# Side-chain replacements in a minibinder against an aminotransferase-fold enzyme

The target was an aminotransferase class I/II-fold pyridoxal phosphate-dependent enzyme from Pseudomonadota.

Target sequence: MGICGSVIDEAIAAQVLEQRDRLLSDTHARIGQRLKTMREWIAGEPLVDWVEPTGGVVCLPHLSGLVGRDMTRFHQRLLADHGTYVGPGHWFDMPAQFVRIGFDWPTAAELQQGLAGISAAMRVELAAS

Starting binder sequence: PETLEEVIERLRRNIIHLEPPPDPMTVERDGDTVYVYLGDVVFVIVRDADGNYRITVRPRPRQ

In silico complex, binder last:
């Protein structure tokens, strides 16, 4: 059996490319699941709307239920009561009622818990005078 | 009761980041008060009369 260095190099390169393709497919599947989690939260949370992102791992939910509310106080309570950090909208040239969420950045469990915390903190803010 | 280092580590460990912070969480001491900065907020840690640490959250001061 005569395997030259060129044949072995081609076999190694093919294995590397197959591994890369598999890793990219796994990443797309994970991002799809994270996007599904976001969609389910938006569908079940009447105080939030969004323009669904067409790609990537970041979204800008609009906390429409908090229009006219103190967003600084909202973020403070979200951190204090739920330990949850989201990007304030004004850092991204958006109104304060928008937040930025990188939905692939946390673990899946952290995303679920963080979204639930946002929903709870919104209701606390609405109950406050 | 927790030590100050334990309180800071618990704070760091328990934050759920749905957005990466623009800068790492940084710690600053001013006398008996400790400030932990995260984005637009600061966690203010003071020791109460019973020797326990209290954490409050307030807006981060601008320069």
């Amino acid at each position: 059996m005569g395997i030259c260095g060129s044949v072995i190099d081609e076999a190694i390169a093919a294995q590397v490319l197959e591994q890369r393709d598999r890793l990219l497919s796994d990443t797309h599947a994970r991002i799809g699941q994270r996007l599904k989690t976001m969609r389910e939260w938006i569908a079940g949370e009447p105080l939030v709307d969004w323009v669904e992102p067409t790609g990537g791992v970041v979204c800008l939910p609009h906390l429409s239920g908090l229009v006219g509310r103190d967003m600084t106080r909202f973020h403070q309570r979200l951190l204090a009561d739920h330990g949850t950090y989201v990007g304030p909208g004004h850092w991204f040239d958006m109104p304060a009622q928008f937040v930025r969420i990188g939905f692939d950045w946390p673990t899946a469990a952290e995303l679920q818990q963080g979204l639930a915390g946002i929903s709870a903190a919104m209701r606390v803010e609405l109950a406050a005078s | 009761p927790e030590t100050l280092e334990e309180v800071i580590e618990r704070l760091r460990r328990n934050i759920i980041h749905l957005e990466p912070p623009p800068d790492p969480m940084t710690v600053e001491r001013d006398g008996d008060t400790v400030y932990v900065y995260l984005g637009d907020v600061v966690f203010v840690i003071v020791r109460d009369a019973d020797g326990n640490y209290r954490i409050t959250v307030r807006p981060r001061p601008r320069q």

All structures and outcomes described here came from computation, and none was measured experimentally.

## Trial 1: L18A

Replacing the binder's loop residue L18 with alanine made predicted binding much weaker. The leucine had nestled among target T84, V86, I101, P106, L111 and G114, with backbone hydrogen bonds to target Y85 and G102. The variant could not be placed reliably, probably because a methyl group left this largely hydrophobic pocket unfilled.

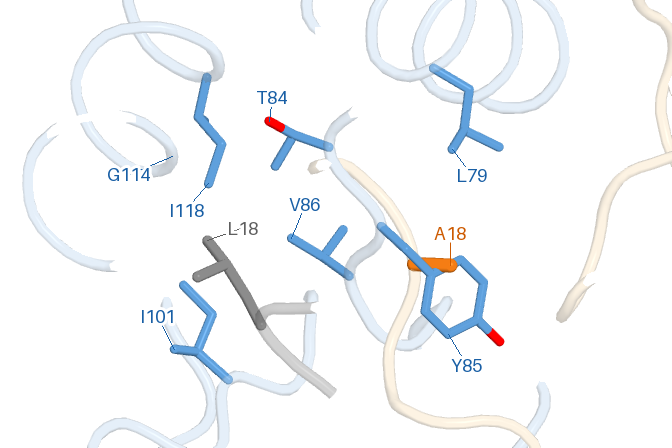
L18A overlaid on the earlier pose near target V86, I101 and G114, with the old side chain gray, the new one orange and target residues blue. In every panel, a dashed line is a polar contact in that particular model; the text follows the consensus of the predictions, so the two can differ.

## Trial 2: L18R

With L18R, predicted binding was weaker. Leucine's pocket contacts gave way to an uncertain binding arrangement. Arginine has ample length, but its charge was presumably costly to bury among nonpolar side chains.

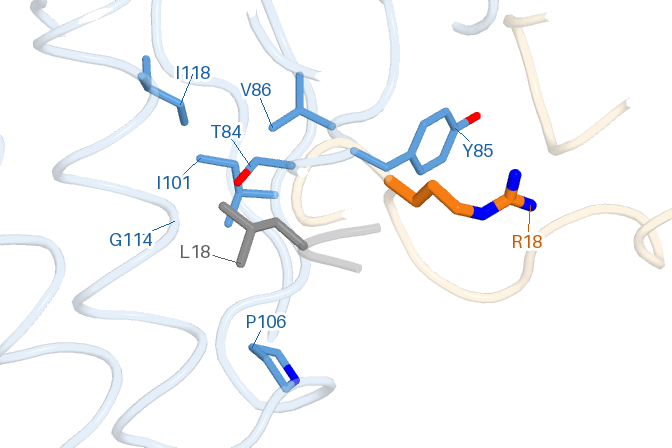
L18R overlaid on the earlier pose, near target V86, I101 and P106.

## Trial 3: I15M

The loop replacement I15M weakened predicted binding. Isoleucine had rested against target G83, whereas the methionine variant had no dependable placement. That modest original contact did not readily explain the loss.

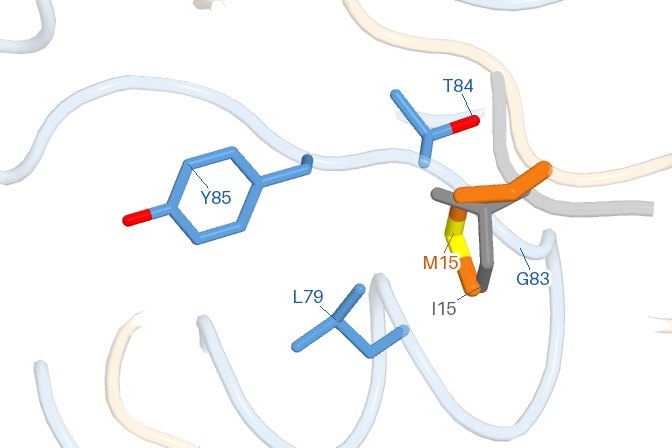
I15M beside target L79, G83 and Y85.

## Trial 4: H17Y

Predicted binding became stronger with H17Y, which entered the working design. In the binder's loop, histidine had only grazed target Y85, W105 and P106, while tyrosine settled against Y85. Binder E19 also gained a hydrogen bond to the target G102 backbone, and binder P22 and L38 gained contacts with target Y85 and L79, respectively. The larger aromatic ring may have seated the loop better.

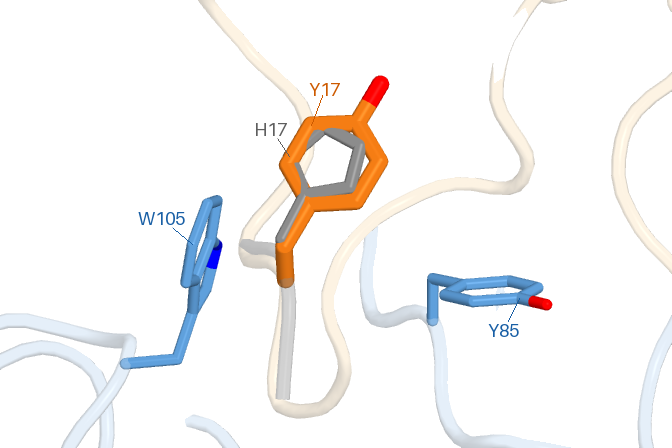
H17Y with target Y85 and W105.

## Trial 5: D40A

D40A, in another binder loop, left predicted binding much weaker. Aspartate had touched target P88 and hydrogen-bonded to target H90 and W91. Alanine lay against P88 and W91 and made a backbone hydrogen bond to target Y85, but these apparently could not replace the carboxylate's polar interactions.

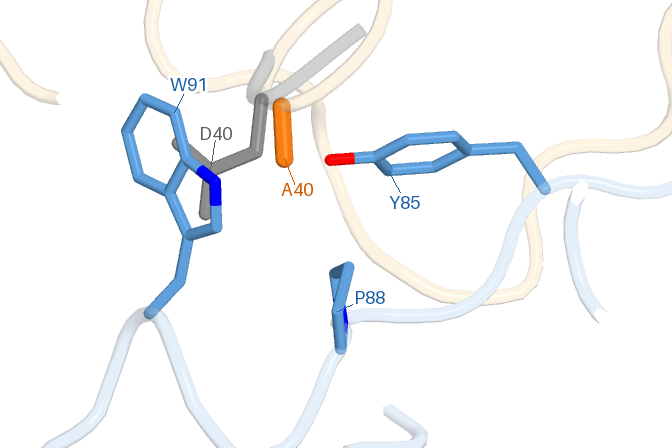
D40A near target Y85, P88 and W91, with the old binder overlaid on the new pose.

## Trial 6: F43R

On the binder's third strand, F43R gave weaker predicted binding. Both side chains contacted target L79, so the difference probably lay in chemistry: a phenyl ring suits a leucine neighbour better than a charged group does.

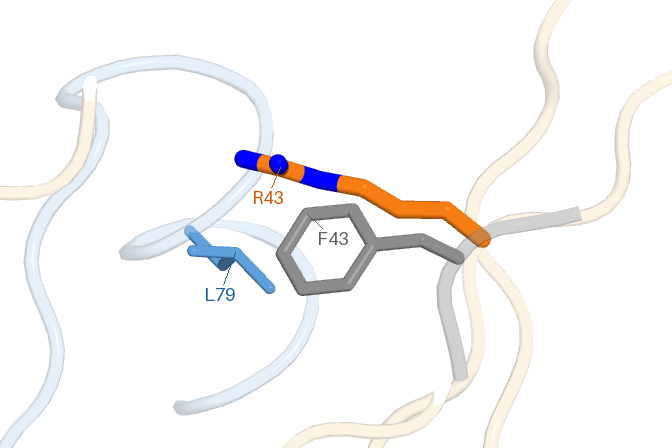
F43R beside target L79.

## Trial 7: I15V and F43Y

Together, I15V and F43Y made predicted binding much weaker. In the working design, I15 had brushed target L79, G83 and Y85, and F43 had leaned on L79. No reliable complex emerged for the variant. Either the shorter aliphatic chain or the added hydroxyl could have been responsible.

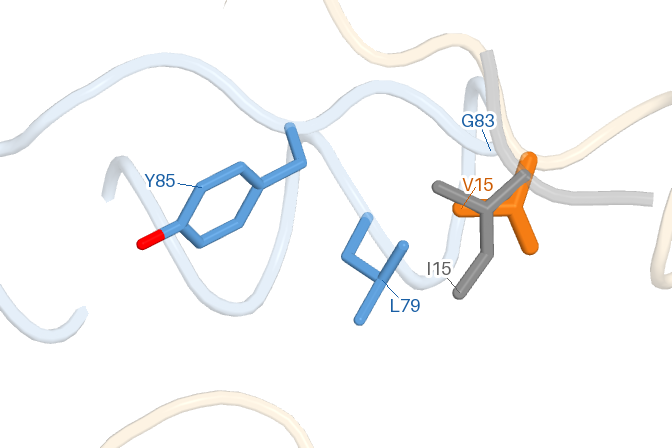
I15V with target L79, G83 and Y85.

## Trial 8: L18I

Predicted binding was much weaker after L18I. Leucine had occupied the pocket around target V86, I101 and L111, but its isomer yielded no trustworthy placement. Since both are hydrophobic, the result suggested that shape mattered, with isoleucine branching too near the backbone.

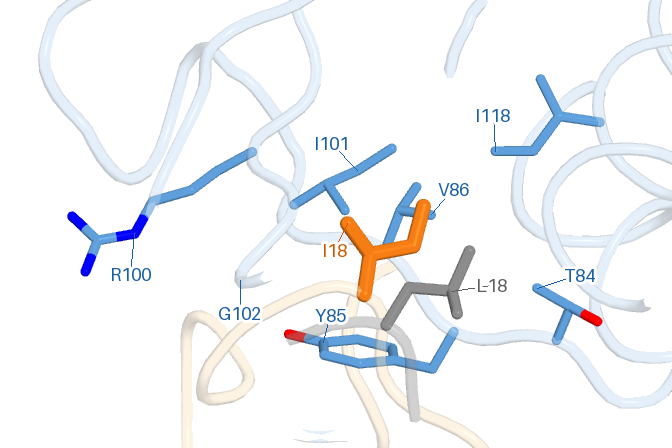
L18I overlaid on the earlier pose, near target Y85, V86 and I101.

## Trial 9: Y17L

Y17L resulted in weaker predicted binding. Leucine still met target Y85 and added a backbone hydrogen bond to target W105, but binder P22 and L38 lost their contacts with Y85. Despite gains elsewhere in the loop, an aliphatic side chain seemed to support this region less well than tyrosine.

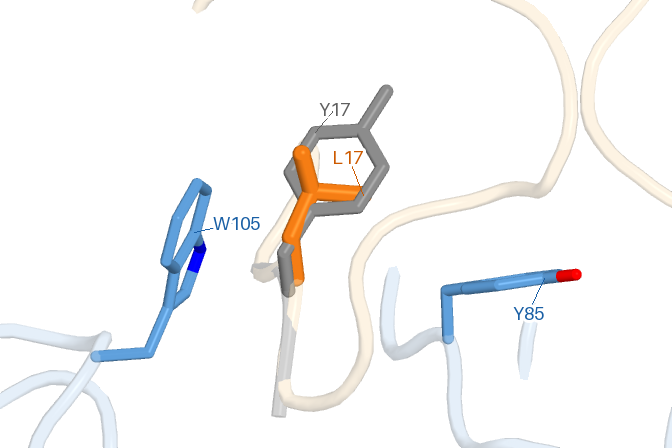
Y17L with target Y85 and W105.

## Trial 10: L18T and G39M

Combining the loop replacements L18T and G39M weakened predicted binding greatly. Threonine lost leucine's pocket contacts and only skimmed target R100, G102 and W105. Glycine had lightly touched target Y85 and W91, while methionine found no lasting partner. The binder shifted, bringing its I16 against target V86 and I101. Losing L18 was a plausible cause, although neither replacement was tested alone.

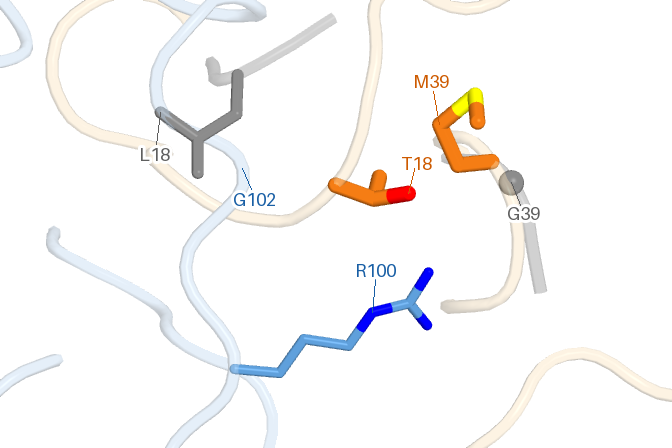
L18T and G39M with target R100 and G102, the old binder overlaid on the new pose.

## Trial 11: V36A and V57T

The pair V36A and V57T strengthened predicted binding, and both joined the working design. Binder position 36, on the second strand, had no persistent target contact before or after. On the fourth strand, T57 kept valine's contacts with target Q76 and A80, including the backbone hydrogen bond to Q76. The contacts neither explained the gain nor showed which replacement supplied it.

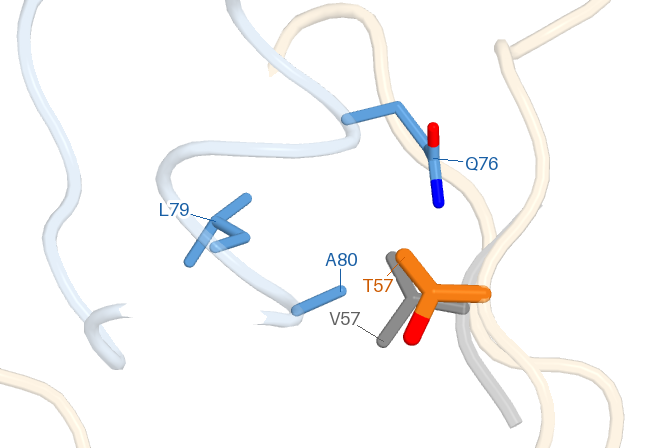
V57T beside target Q76, L79 and A80.

## Trial 12: L18I

Repeated in the updated working design, L18I again gave much weaker predicted binding. This time isoleucine was modelled in the pocket, retaining the backbone hydrogen bonds to target Y85 and G102 and every neighbour except target T84. Similar contacts apparently concealed a poorer fit.

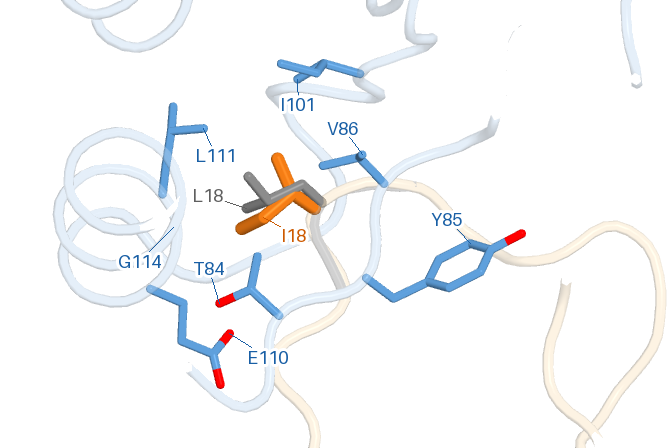
L18I among target T84, V86, I101 and L111.

## Trial 13: L38I

L38I, on the binder's second strand, made predicted binding far weaker. Isoleucine touched target L79 and Y85 just as leucine had, but binder E19 lost contacts with target Y85 and G102, and binder D40 with target P88. Moving the branch point may have disturbed the neighbouring loops.

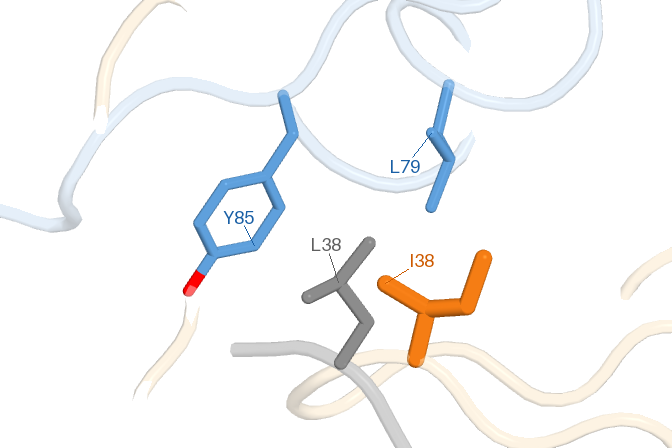
L38I with target L79 and Y85.

## Trial 14: Y17T

Much weaker predicted binding followed Y17T. Threonine contacted target W105 instead of target Y85, and binder E19 no longer lay against Y85, though it gained a backbone hydrogen bond there. A small polar side chain probably could not stand in for tyrosine's broad ring.

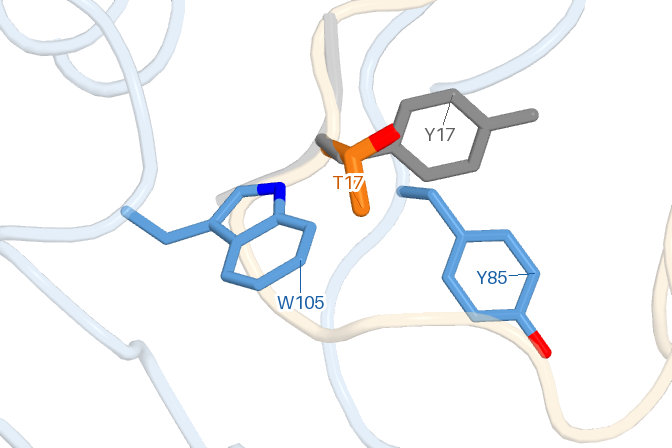
Y17T with target Y85 and W105.

## Trial 15: Y17L and D40N

With both Y17L and D40N, predicted binding was weaker. Leucine maintained contact with target Y85. Asparagine sat against target P88 and W91 but lacked aspartate's hydrogen bonds to target H90 and W91. Y17L had already been unfavourable alone, so the cost of the neutral amide remained uncertain.

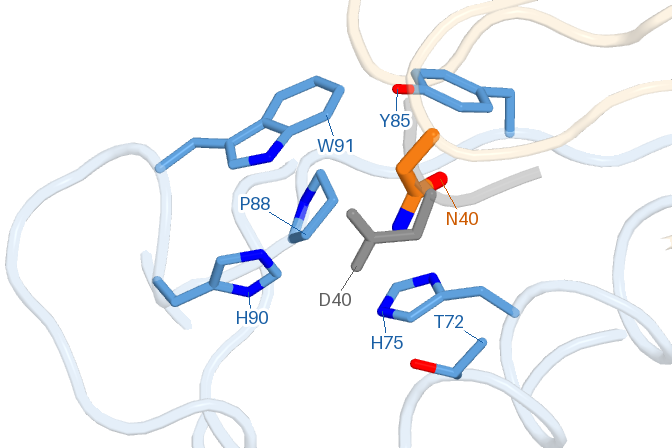
D40N near target P88, H90 and W91.

## Trial 16: N14S

N14S, in the binder's first helix, produced stronger predicted binding and was kept in the working design. Both residues made only glancing contact with target G83. Binder P21 gained contact with target W105, while binder P22 parted from target W91 and binder E19 lost its hydrogen bond to target G102. These mixed changes offered no clear explanation.

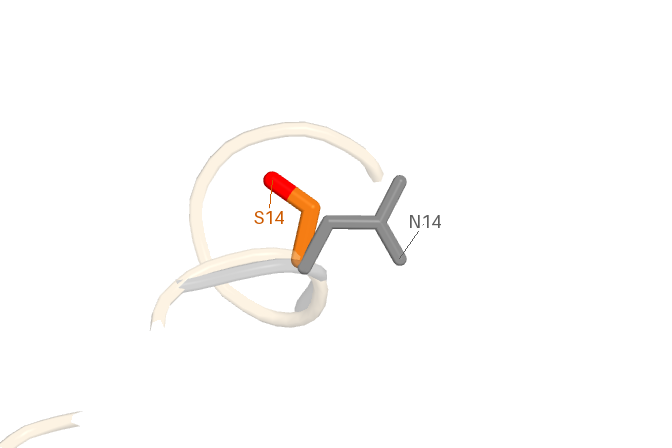
N14S, with no target residue near enough to be drawn.

## Trial 17: E19M

Predicted binding became much weaker with the loop replacement E19M. Glutamate had lain along target Y85, V86, G87 and R100, forming a salt bridge with R100. Methionine touched target G87, F92 and R100 but could not pair with the positive charge, a likely reason for the loss. Binder D40 also lost its hydrogen bond to target H90.

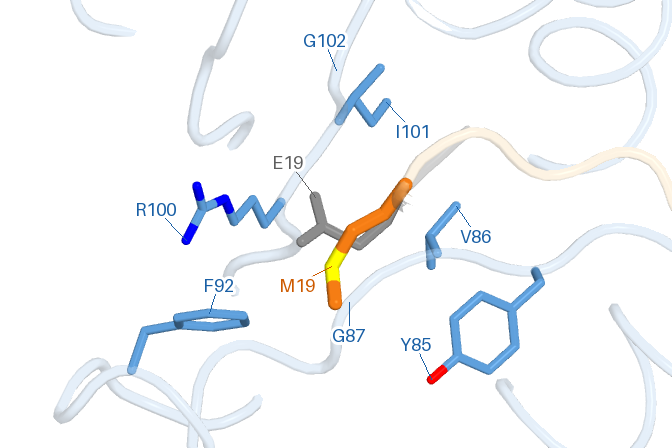
E19M near target G87, F92 and R100.

## Trial 18: E19F and R60L

E19F together with R60L left predicted binding far weaker. Phenylalanine contacted target V86, G87, F92 and R100 without the salt bridge. Binder loop residue R60 had grazed target T72 and W91, whereas leucine made no sustained contact. The result was consistent with a need for negative charge at binder position 19, although R60L may have contributed.

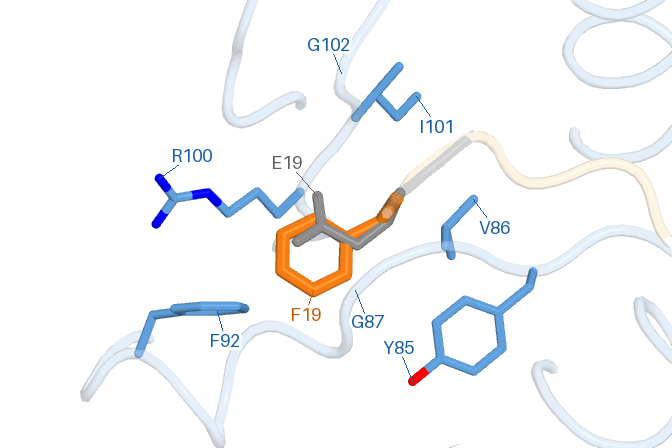
E19F near target V86, F92 and R100.

## The final design

The best design came from trial 16 and carried N14S, H17Y, V36A and V57T. Its predicted binding was much stronger than that of the starting binder, and its interface was modelled with confidence.

Final binder sequence: PETLEEVIERLRRSIIYLEPPPDPMTVERDGDTVYAYLGDVVFVIVRDADGNYRITTRPRPRQ

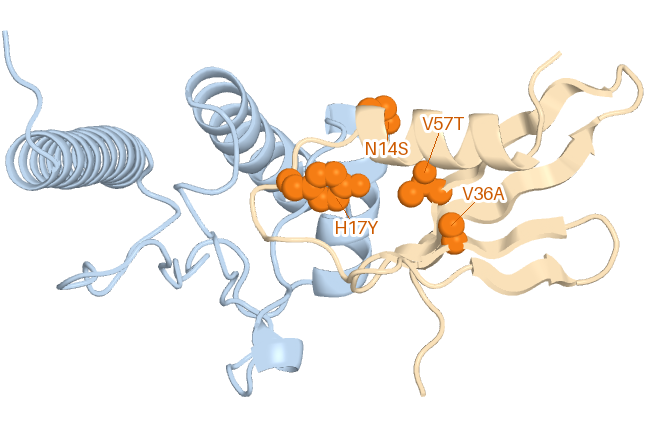
The whole final complex, with the target pale blue, the binder pale orange and side chains that differ from the start as orange spheres.

## What this target wants from a binder

The predictions favoured a binder loop held by backbone hydrogen bonds from I16 and L18 to target G83, Y85 and G102. Within that loop, they preferred tyrosine at 17 against target Y85, leucine at 18 in the hydrophobic pocket, and glutamate at 19 paired with target R100.

Elsewhere on the binder, they favoured aspartate at 40 for hydrogen bonds to target H90 and W91, with leucine at 38 and phenylalanine at 43 covering target L79. Binder S14 and the A36 and T57 pair also helped, for reasons the contacts left open.

The changes to avoid, according to the predictions, were removing the binder's acidic groups at 19 or 40, placing arginine at 18 or 43, shrinking 17 or 18, and introducing methionine at 15. Even exchanging leucine for isoleucine at 18 or 38 made predicted binding much weaker, suggesting that these sites needed a particular shape as well as hydrophobicity.